The target is valyl-tRNA synthetase from Actinomycetes.

Target sequence: MSFQAYLDTIEEKTGLTPRQLIEIAQSRGYDDASVKAGVILDWLKADYGLGRGHGMALVHVIKRGPQIDAKHVGTTGSHSDESDVLWLDGKATKPA

Starting binder sequence: SQEERDIAIIDRVAGHVIQGILTGDTTAALRVVRDFLRKVRRGEIPRQVGHELANLLRIFEPFFDRKGQRFIREVRRAIRRVLN

Structure prediction before any mutation:
Amino acid sequence: MSFQAYLDTIEEKTGLTPRQLIEIAQSRGYDDASVKAGVILDWLKADYGLGRGHGMALVHVIKRGPQIDAKHVGTTGSHSDESDVLWLDGKATKPA
Amino acid sequence: SQEERDIAIIDRVAGHVIQGILTGDTTAALRVVRDFLRKVRRGEIPRQVGHELANLLRIFEPFFDRKGQRFIREVRRAIRRVLN
Repeated sequence: MSFQAYLDTIEEKTGLTPRQLIEIAQSRGYDDASVKAGVILDWLKADYGLGRGHGMALVHVIKRGPQIDAKHVGTTGSHSDESDVLWLDGKATKPA
Repeated sequence: SQEERDIAIIDRVAGHVIQGILTGDTTAALRVVRDFLRKVRRGEIPRQVGHELANLLRIFEPFFDRKGQRFIREVRRAIRRVLN
């Protein structure tokens, strides 16, 4: 099971792509380092009905962008697997 | 599907962990975690779900203060004990 599966579920639940949600968050200033995760999570639950687990996946991409931390690999470093870069533009547009 | 059920379980347990951090009621969160781990030990929830939960909590850890980070590490340690 991948982090991408959480984003896909968010899209299914909200009807918005992760990028659309990120753009809305950016318009509210939530990508600012000073904005606490709880503020973003409260917004996501209030406006989109997202649970805090799914909401934290969005907090991650709002604050860090589409890349998953290389610490997932844990060793010699270089990991060119495309699973380290999240697809934000909706399930229908994913590359083959 | 099984993937959808697994995601729902992880979202629920991670959600309680996060809520415990935000509210300061980590005792309630630990009760949920312990119930989840009991089910993993009994084979009612696949071990892979435990691995995925621990990894997700690791990804989320930097977004919380020092107390929240310590609690996430405590939860991850408890998960690893059951999986090892």

All structures and outcomes here are computed, so they describe predicted interface quality and rest on no experiment.

The first variant carries F60M, in helix 3 of the binder, and ranks lower than the starting design. The phenylalanine lies against the target's M56 and A57, while the methionine reaches only M56. A flexible chain replaces a rigid ring, but so small a change in contacts does not establish the cause of the loss. F60 is retained.

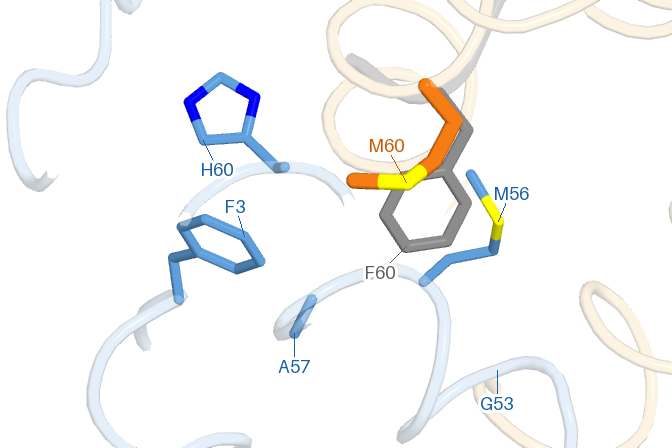
F60M is shown with the old side chain in gray, the new one in orange, and target residues F3, G53, M56, A57 and H60 in blue. Throughout, dashed lines are the polar contacts of just the one model drawn; some don't hold up in repeat predictions, and the text doesn't count them.

L56Y, one turn earlier in the same helix, is predicted to be neutral. The leucine rests on two aromatic residues of the target, F3 and Y6. Tyrosine keeps Y6 but exchanges F3 for G53, to whose backbone it forms a hydrogen bond. The new polar interaction may simply offset the nonpolar packing given up, and the leucine stays.

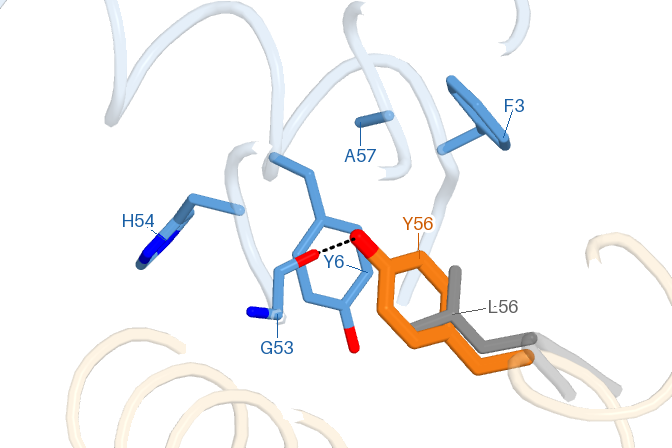
L56Y is shown beside target residues F3, Y6, G53, H54 and A57.

In helix 1 of the binder, I18Q is strongly disfavored by the calculation. The isoleucine sits against the target's R52 and M56, both of which have long side chains that offer nonpolar surface. With glutamine, the complex cannot be modelled reliably, so there are no new contacts to examine. A reasonable inference is that a polar amide is poorly suited to this patch. The edit is discarded.

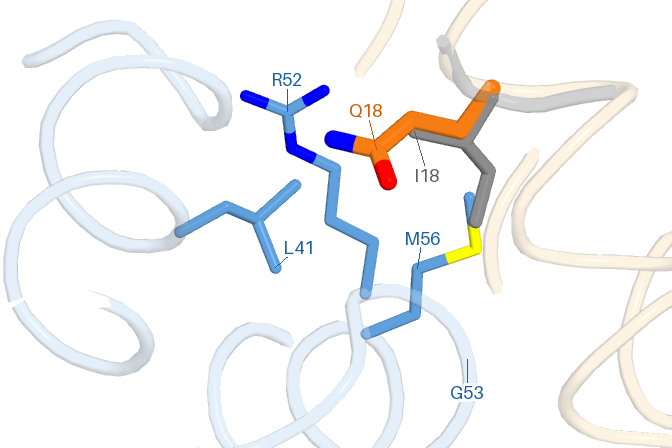
The site of I18Q is shown with target residues L41, R52, G53 and M56.

I10F, also in helix 1, leaves the ranking essentially unchanged. Isoleucine touches the target's M1 and Y6, and phenylalanine touches Y6 alone. Nearby, the binder's D11 gains a backbone hydrogen bond to Y6, while its D6 loses contact with M1. The larger side chain seems to redistribute the contacts without improving them, and the starting design remains the best so far.

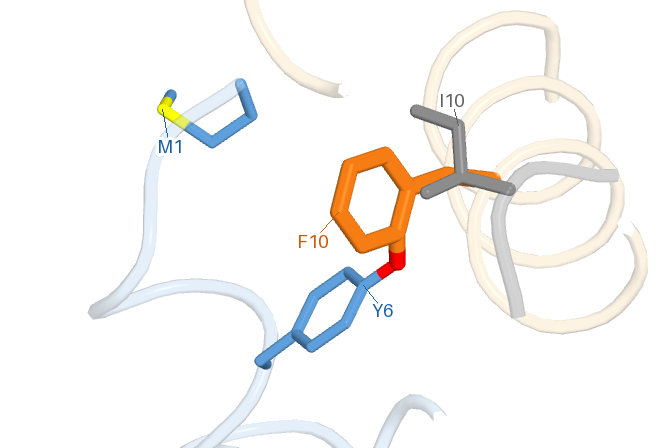
I10F is shown next to target residues M1 and Y6.

F63H, in helix 3, is predicted to improve binding. The phenylalanine spreads across the target's M56, V59, H60, K63 and R64. Histidine has a narrower footprint in this model, limited to M56 and H60, but it forms a hydrogen bond with H60. An imidazole keeps a flat ring for packing while adding nitrogens that can donate or accept a hydrogen bond, which probably suits this partly polar surface. The variant becomes the best design so far.

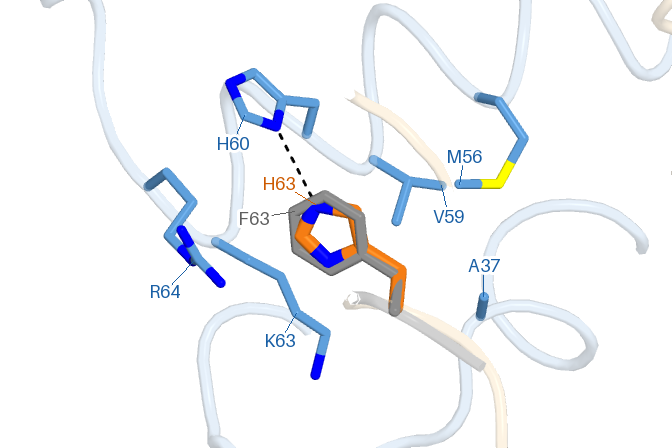
F63H is shown among target residues A37, M56, V59, H60, K63 and R64.

With H63 in place, the binder edit F60S is predicted to be neutral. Serine keeps the contact with the target's M56 and loses A57. Around it, the binder's I7 gains the target's H54, D11 gains G51, and L56 trades F3 for G53. Methionine also lost A57 and ranked lower, so that contact alone cannot explain both results; the neighboring adjustments or the new background may compensate here. F60 is kept.

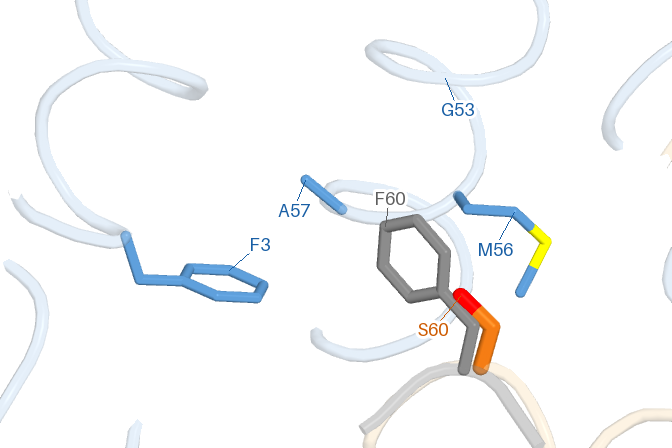
F60S is shown with target residues F3, G53, M56 and A57.

The calculation neither favors nor disfavors D6A, in helix 1 of the binder. Aspartate and alanine both touch the target's M1. That contact evidently needs no carboxylate, which suggests that the charge contributes little to recognition. The edit is not carried forward.

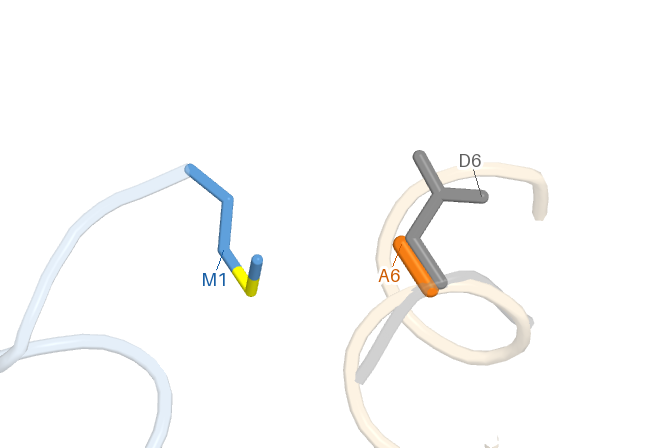
D6A is shown beside target residue M1.

Shortening the binder's residue 18 with I18V brings a predicted gain. Valine meets the same target residues as isoleucine, R52 and M56, and the differences lie elsewhere along helix 1. The binder's D11 now packs against the target's Y6 and hydrogen-bonds to it, L22 reaches the target's L41, and E4 is no longer near the like-charged E12 of the target. In exchange, the binder's D6 and I10 lose M1 and Y6, respectively. The smaller side chain may let the helix settle differently, although its own contacts do not explain the gain. V18 joins H63 in the best design so far.

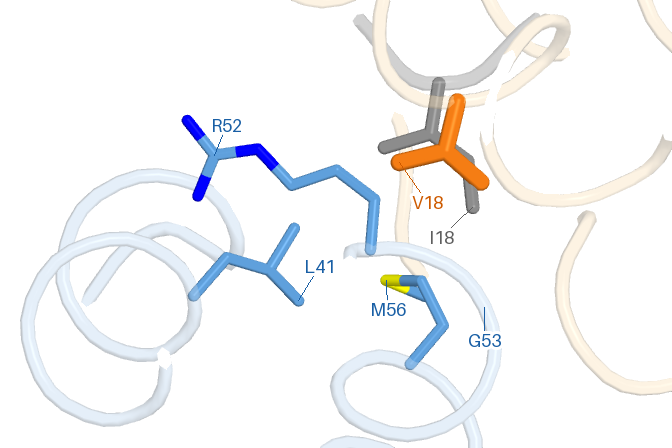
I18V is shown with target residues L41, R52, G53 and M56.

H63T, in helix 3, produces a large predicted loss. In the best design so far, the histidine lies across the target's M56, V59, H60, K63 and R64 and hydrogen-bonds to H60. Threonine retains only M56. Contacts also shift in helix 1, where the binder's D11 lets go of the target's Y6. Polarity alone appears insufficient at position 63: threonine has a hydroxyl, but presumably lacks the reach and flat surface of the ring. The histidine stays.

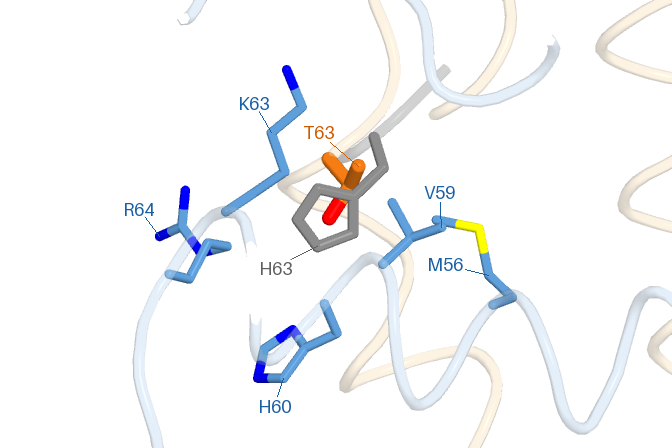
H63T is shown among target residues M56, V59, H60, K63 and R64.

The helix 1 edit I7Y ranks lower than the best design so far. Isoleucine contacts the target's M1, Y6 and T9, whereas the tyrosine in this model contacts only Y6. Despite its size, the ring engages less of the target, perhaps because it finds no good orientation among its present neighbors. I7 is retained.

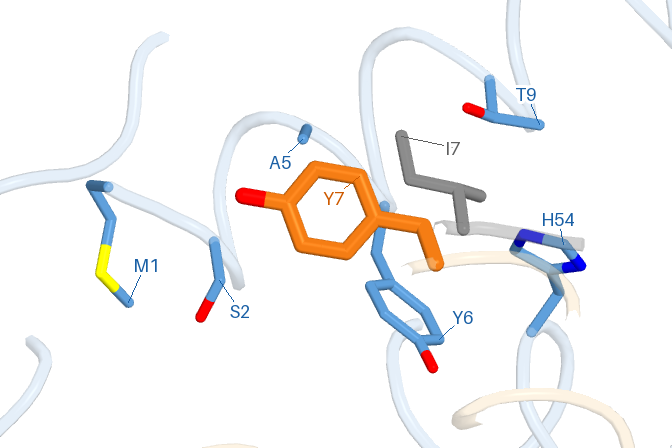
I7Y is shown with target residues M1, S2, A5, Y6, T9 and H54.

Q19E, farther along helix 1, makes no appreciable difference to the ranking. The glutamine's hydrogen bond to the target's R52 becomes a salt bridge. A charged pair need not outperform a neutral hydrogen bond, since charged groups pay more to shed their water, and such a balance may apply here. The glutamine remains.

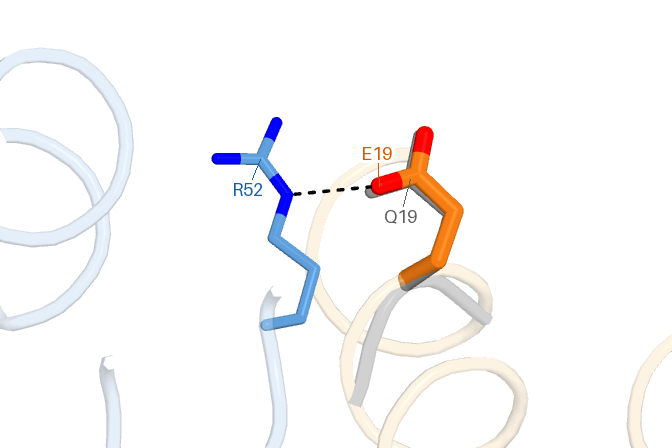
Q19E is shown next to target residue R52.

D11M, in helix 1, is favored by the calculation. The aspartate hydrogen-bonds to the target's Y6 and to both the side chain and backbone of H54. Methionine gives up these bonds and lies against Y6, G53 and H54. Elsewhere, the binder's L22 gains the target's G38, while I7, E52 and F60 each lose an interaction. Two rings and a glycine offer a good surface for a flexible nonpolar chain, and the aspartate's bonds may not have repaid the cost of partly burying a charge. M11 is carried forward with V18 and H63.

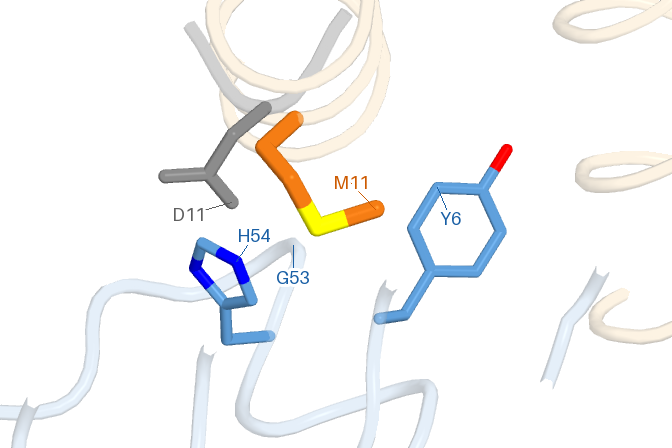
D11M is shown with target residues Y6, G53 and H54.

Reversing a charge in helix 3 with E52R is predicted to be neutral. Glutamate rests against the target's M1, while arginine only grazes S2 and Y6. Tolerance of both the opposite charge and the lost packing suggests that this position contributes little. The edit is not adopted.

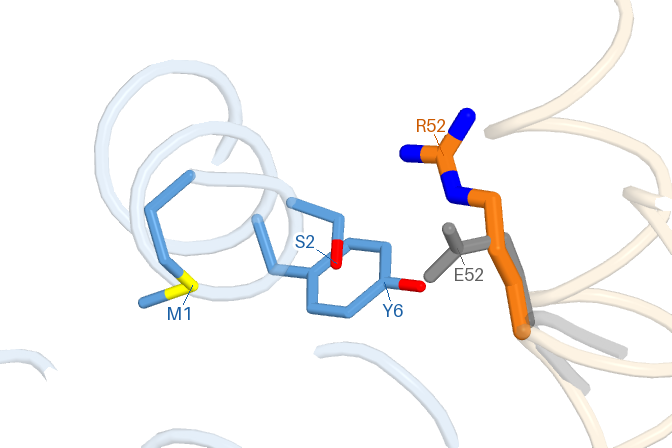
E52R is shown near target residues M1, S2 and Y6.

V18I, which restores the binder's original residue, ranks about level with the best design so far. Both side chains contact the target's R52 and M56, and the binder's L22 loses its contact with G38. Valine's earlier advantage is therefore not reproduced now that M11 is present. That advantage coincided with new contacts for D11 and may have depended on them, though the comparison does not prove it. Valine is kept.

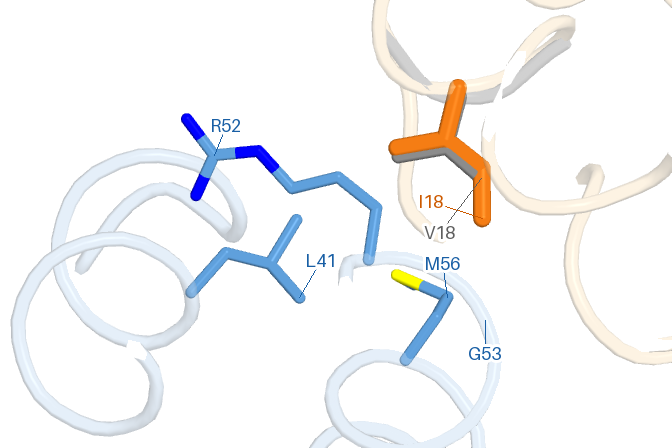
V18I is shown beside target residues L41, R52, G53 and M56.

E52D, in helix 3, brings neither a predicted gain nor a loss. The shorter acid still touches the target's M1 and adds a hydrogen bond to its backbone. Chain termini are often mobile and well solvated, so a bond there may be worth little, in keeping with the tolerance of arginine at this position. E52 stays.

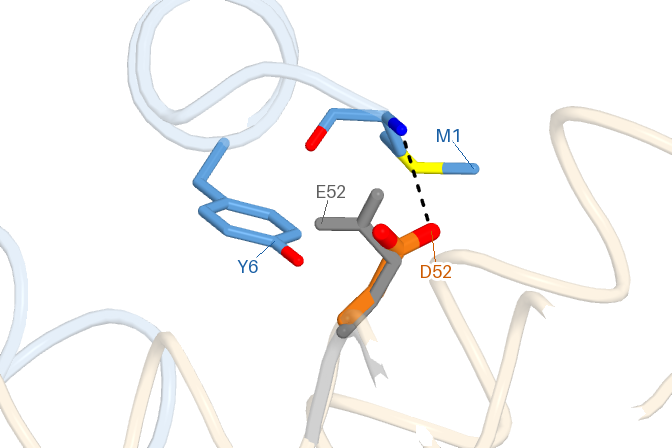
E52D is shown with target residues M1 and Y6.

For L22E, in helix 1, the predicted effect is neutral. Leucine fits against the target's G38, L41 and R52. Glutamate instead forms a salt bridge with R52, but it also comes close to the target's negatively charged D42, and the binder's Q19 loses its hydrogen bond to R52. The new attraction is plausibly cancelled by the repulsion and the lost interactions. The leucine is retained.

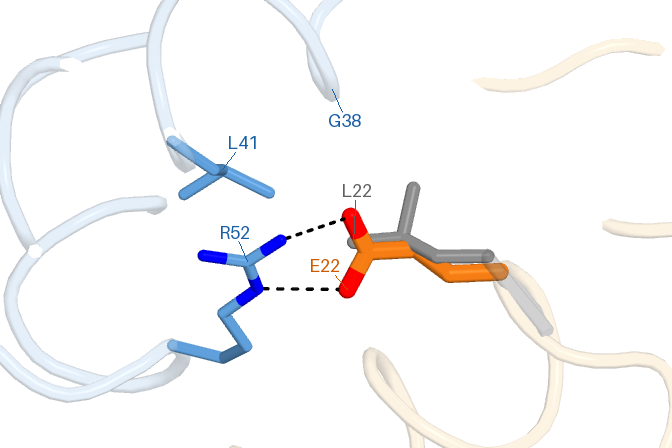
L22E is shown among target residues G38, L41 and R52.

I7Y, now made in the binder that carries M11, ranks about the same as the best design so far. Isoleucine here touches the target's M1 and Y6. Tyrosine keeps both, extends to A5, T9 and H54, and hydrogen-bonds to the latter two. The binder's E52 also gains a bond to the backbone of M1, while L22 loses G38. The same edit was deleterious beside D11, which itself bonded to H54, so replacing the aspartate may have freed that partner for the tyrosine. The added contacts still yield no net benefit, and I7 stays.

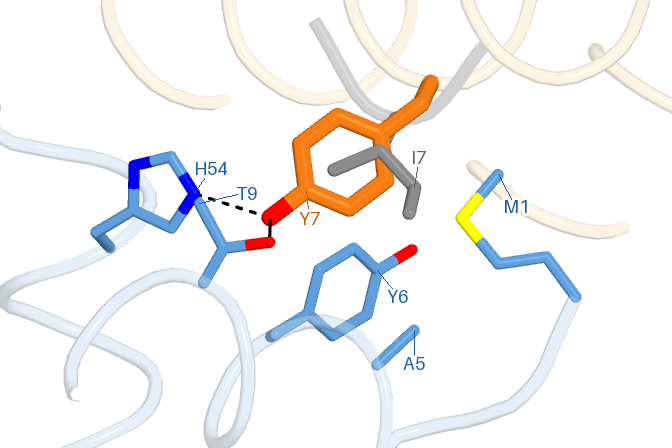
I7Y is shown with target residues M1, A5, Y6, T9 and H54.

L56H, in helix 3, is predicted to impair binding severely. Like leucine, histidine contacts the target's F3 and Y6, and it adds a hydrogen bond to Y6. The binder's R58 gains a bond to the backbone of the target's D69, F60 reaches F3, and L22 loses G38. These contacts do not account for so large a loss. One possibility is that a polar imidazole is costly to bury against the two aromatic rings, whereas the tyrosine tolerated earlier had a less polar ring and sat differently. The edit is rejected.

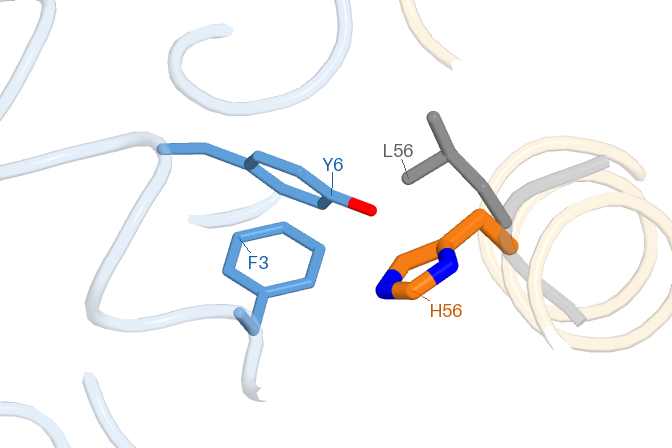
L56H is shown beside target residues F3 and Y6.

The best design overall combines D11M, I18V and F63H. It ranks far higher than the starting design, and its interface is predicted with confidence.

Final binder sequence: SQEERDIAIIMRVAGHVVQGILTGDTTAALRVVRDFLRKVRRGEIPRQVGHELANLLRIFEPHFDRKGQRFIREVRRAIRRVLN

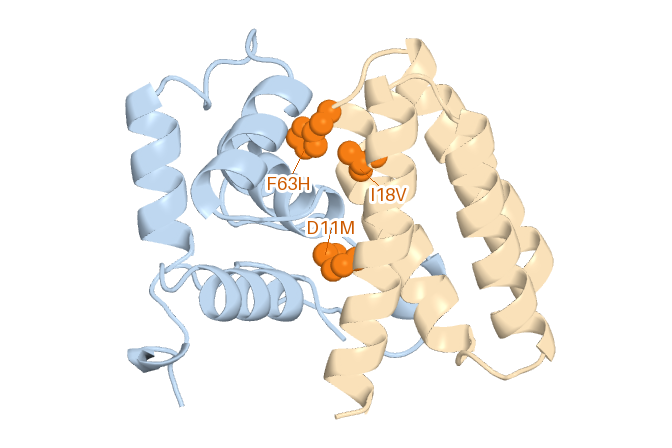
The whole final complex is shown with the target in pale blue, the binder in pale orange, and the side chains that differ from the start as orange spheres.

Against this target, the predictions favor a largely nonpolar face built from binder helices 1 and 3. On helix 1, I7 and I10 cover the target's M1, with I7 also touching Y6. Position 11 does better with methionine than with aspartate against the target's Y6, G53 and H54, even at the price of hydrogen bonds. Position 18 calls for a branched aliphatic side chain against the target's R52 and M56, with valine ahead of isoleucine in one background and level in another. On helix 3, leucine at position 56 suits the target's F3 and Y6, and position 63 does best with histidine, whose ring can both pack and hydrogen-bond to the target's H60. The binder's I59 and F64 add further packing but were not varied.

The predictions argue most strongly against glutamine at binder position 18, histidine at 56 and the short threonine at 63. Methionine at 60 is also disfavored, although serine is tolerated there in a later background, and tyrosine at 7 is neutral at best. Binder positions 6, 10, 19, 22 and 52 accept the edits tried without benefit, including those that create salt bridges to the target's R52. Overall, the calculation favors keeping nonpolar side chains at positions 11, 18 and 56 and a hydrogen-bonding ring at 63, and it gives little reward for the polar contacts added elsewhere.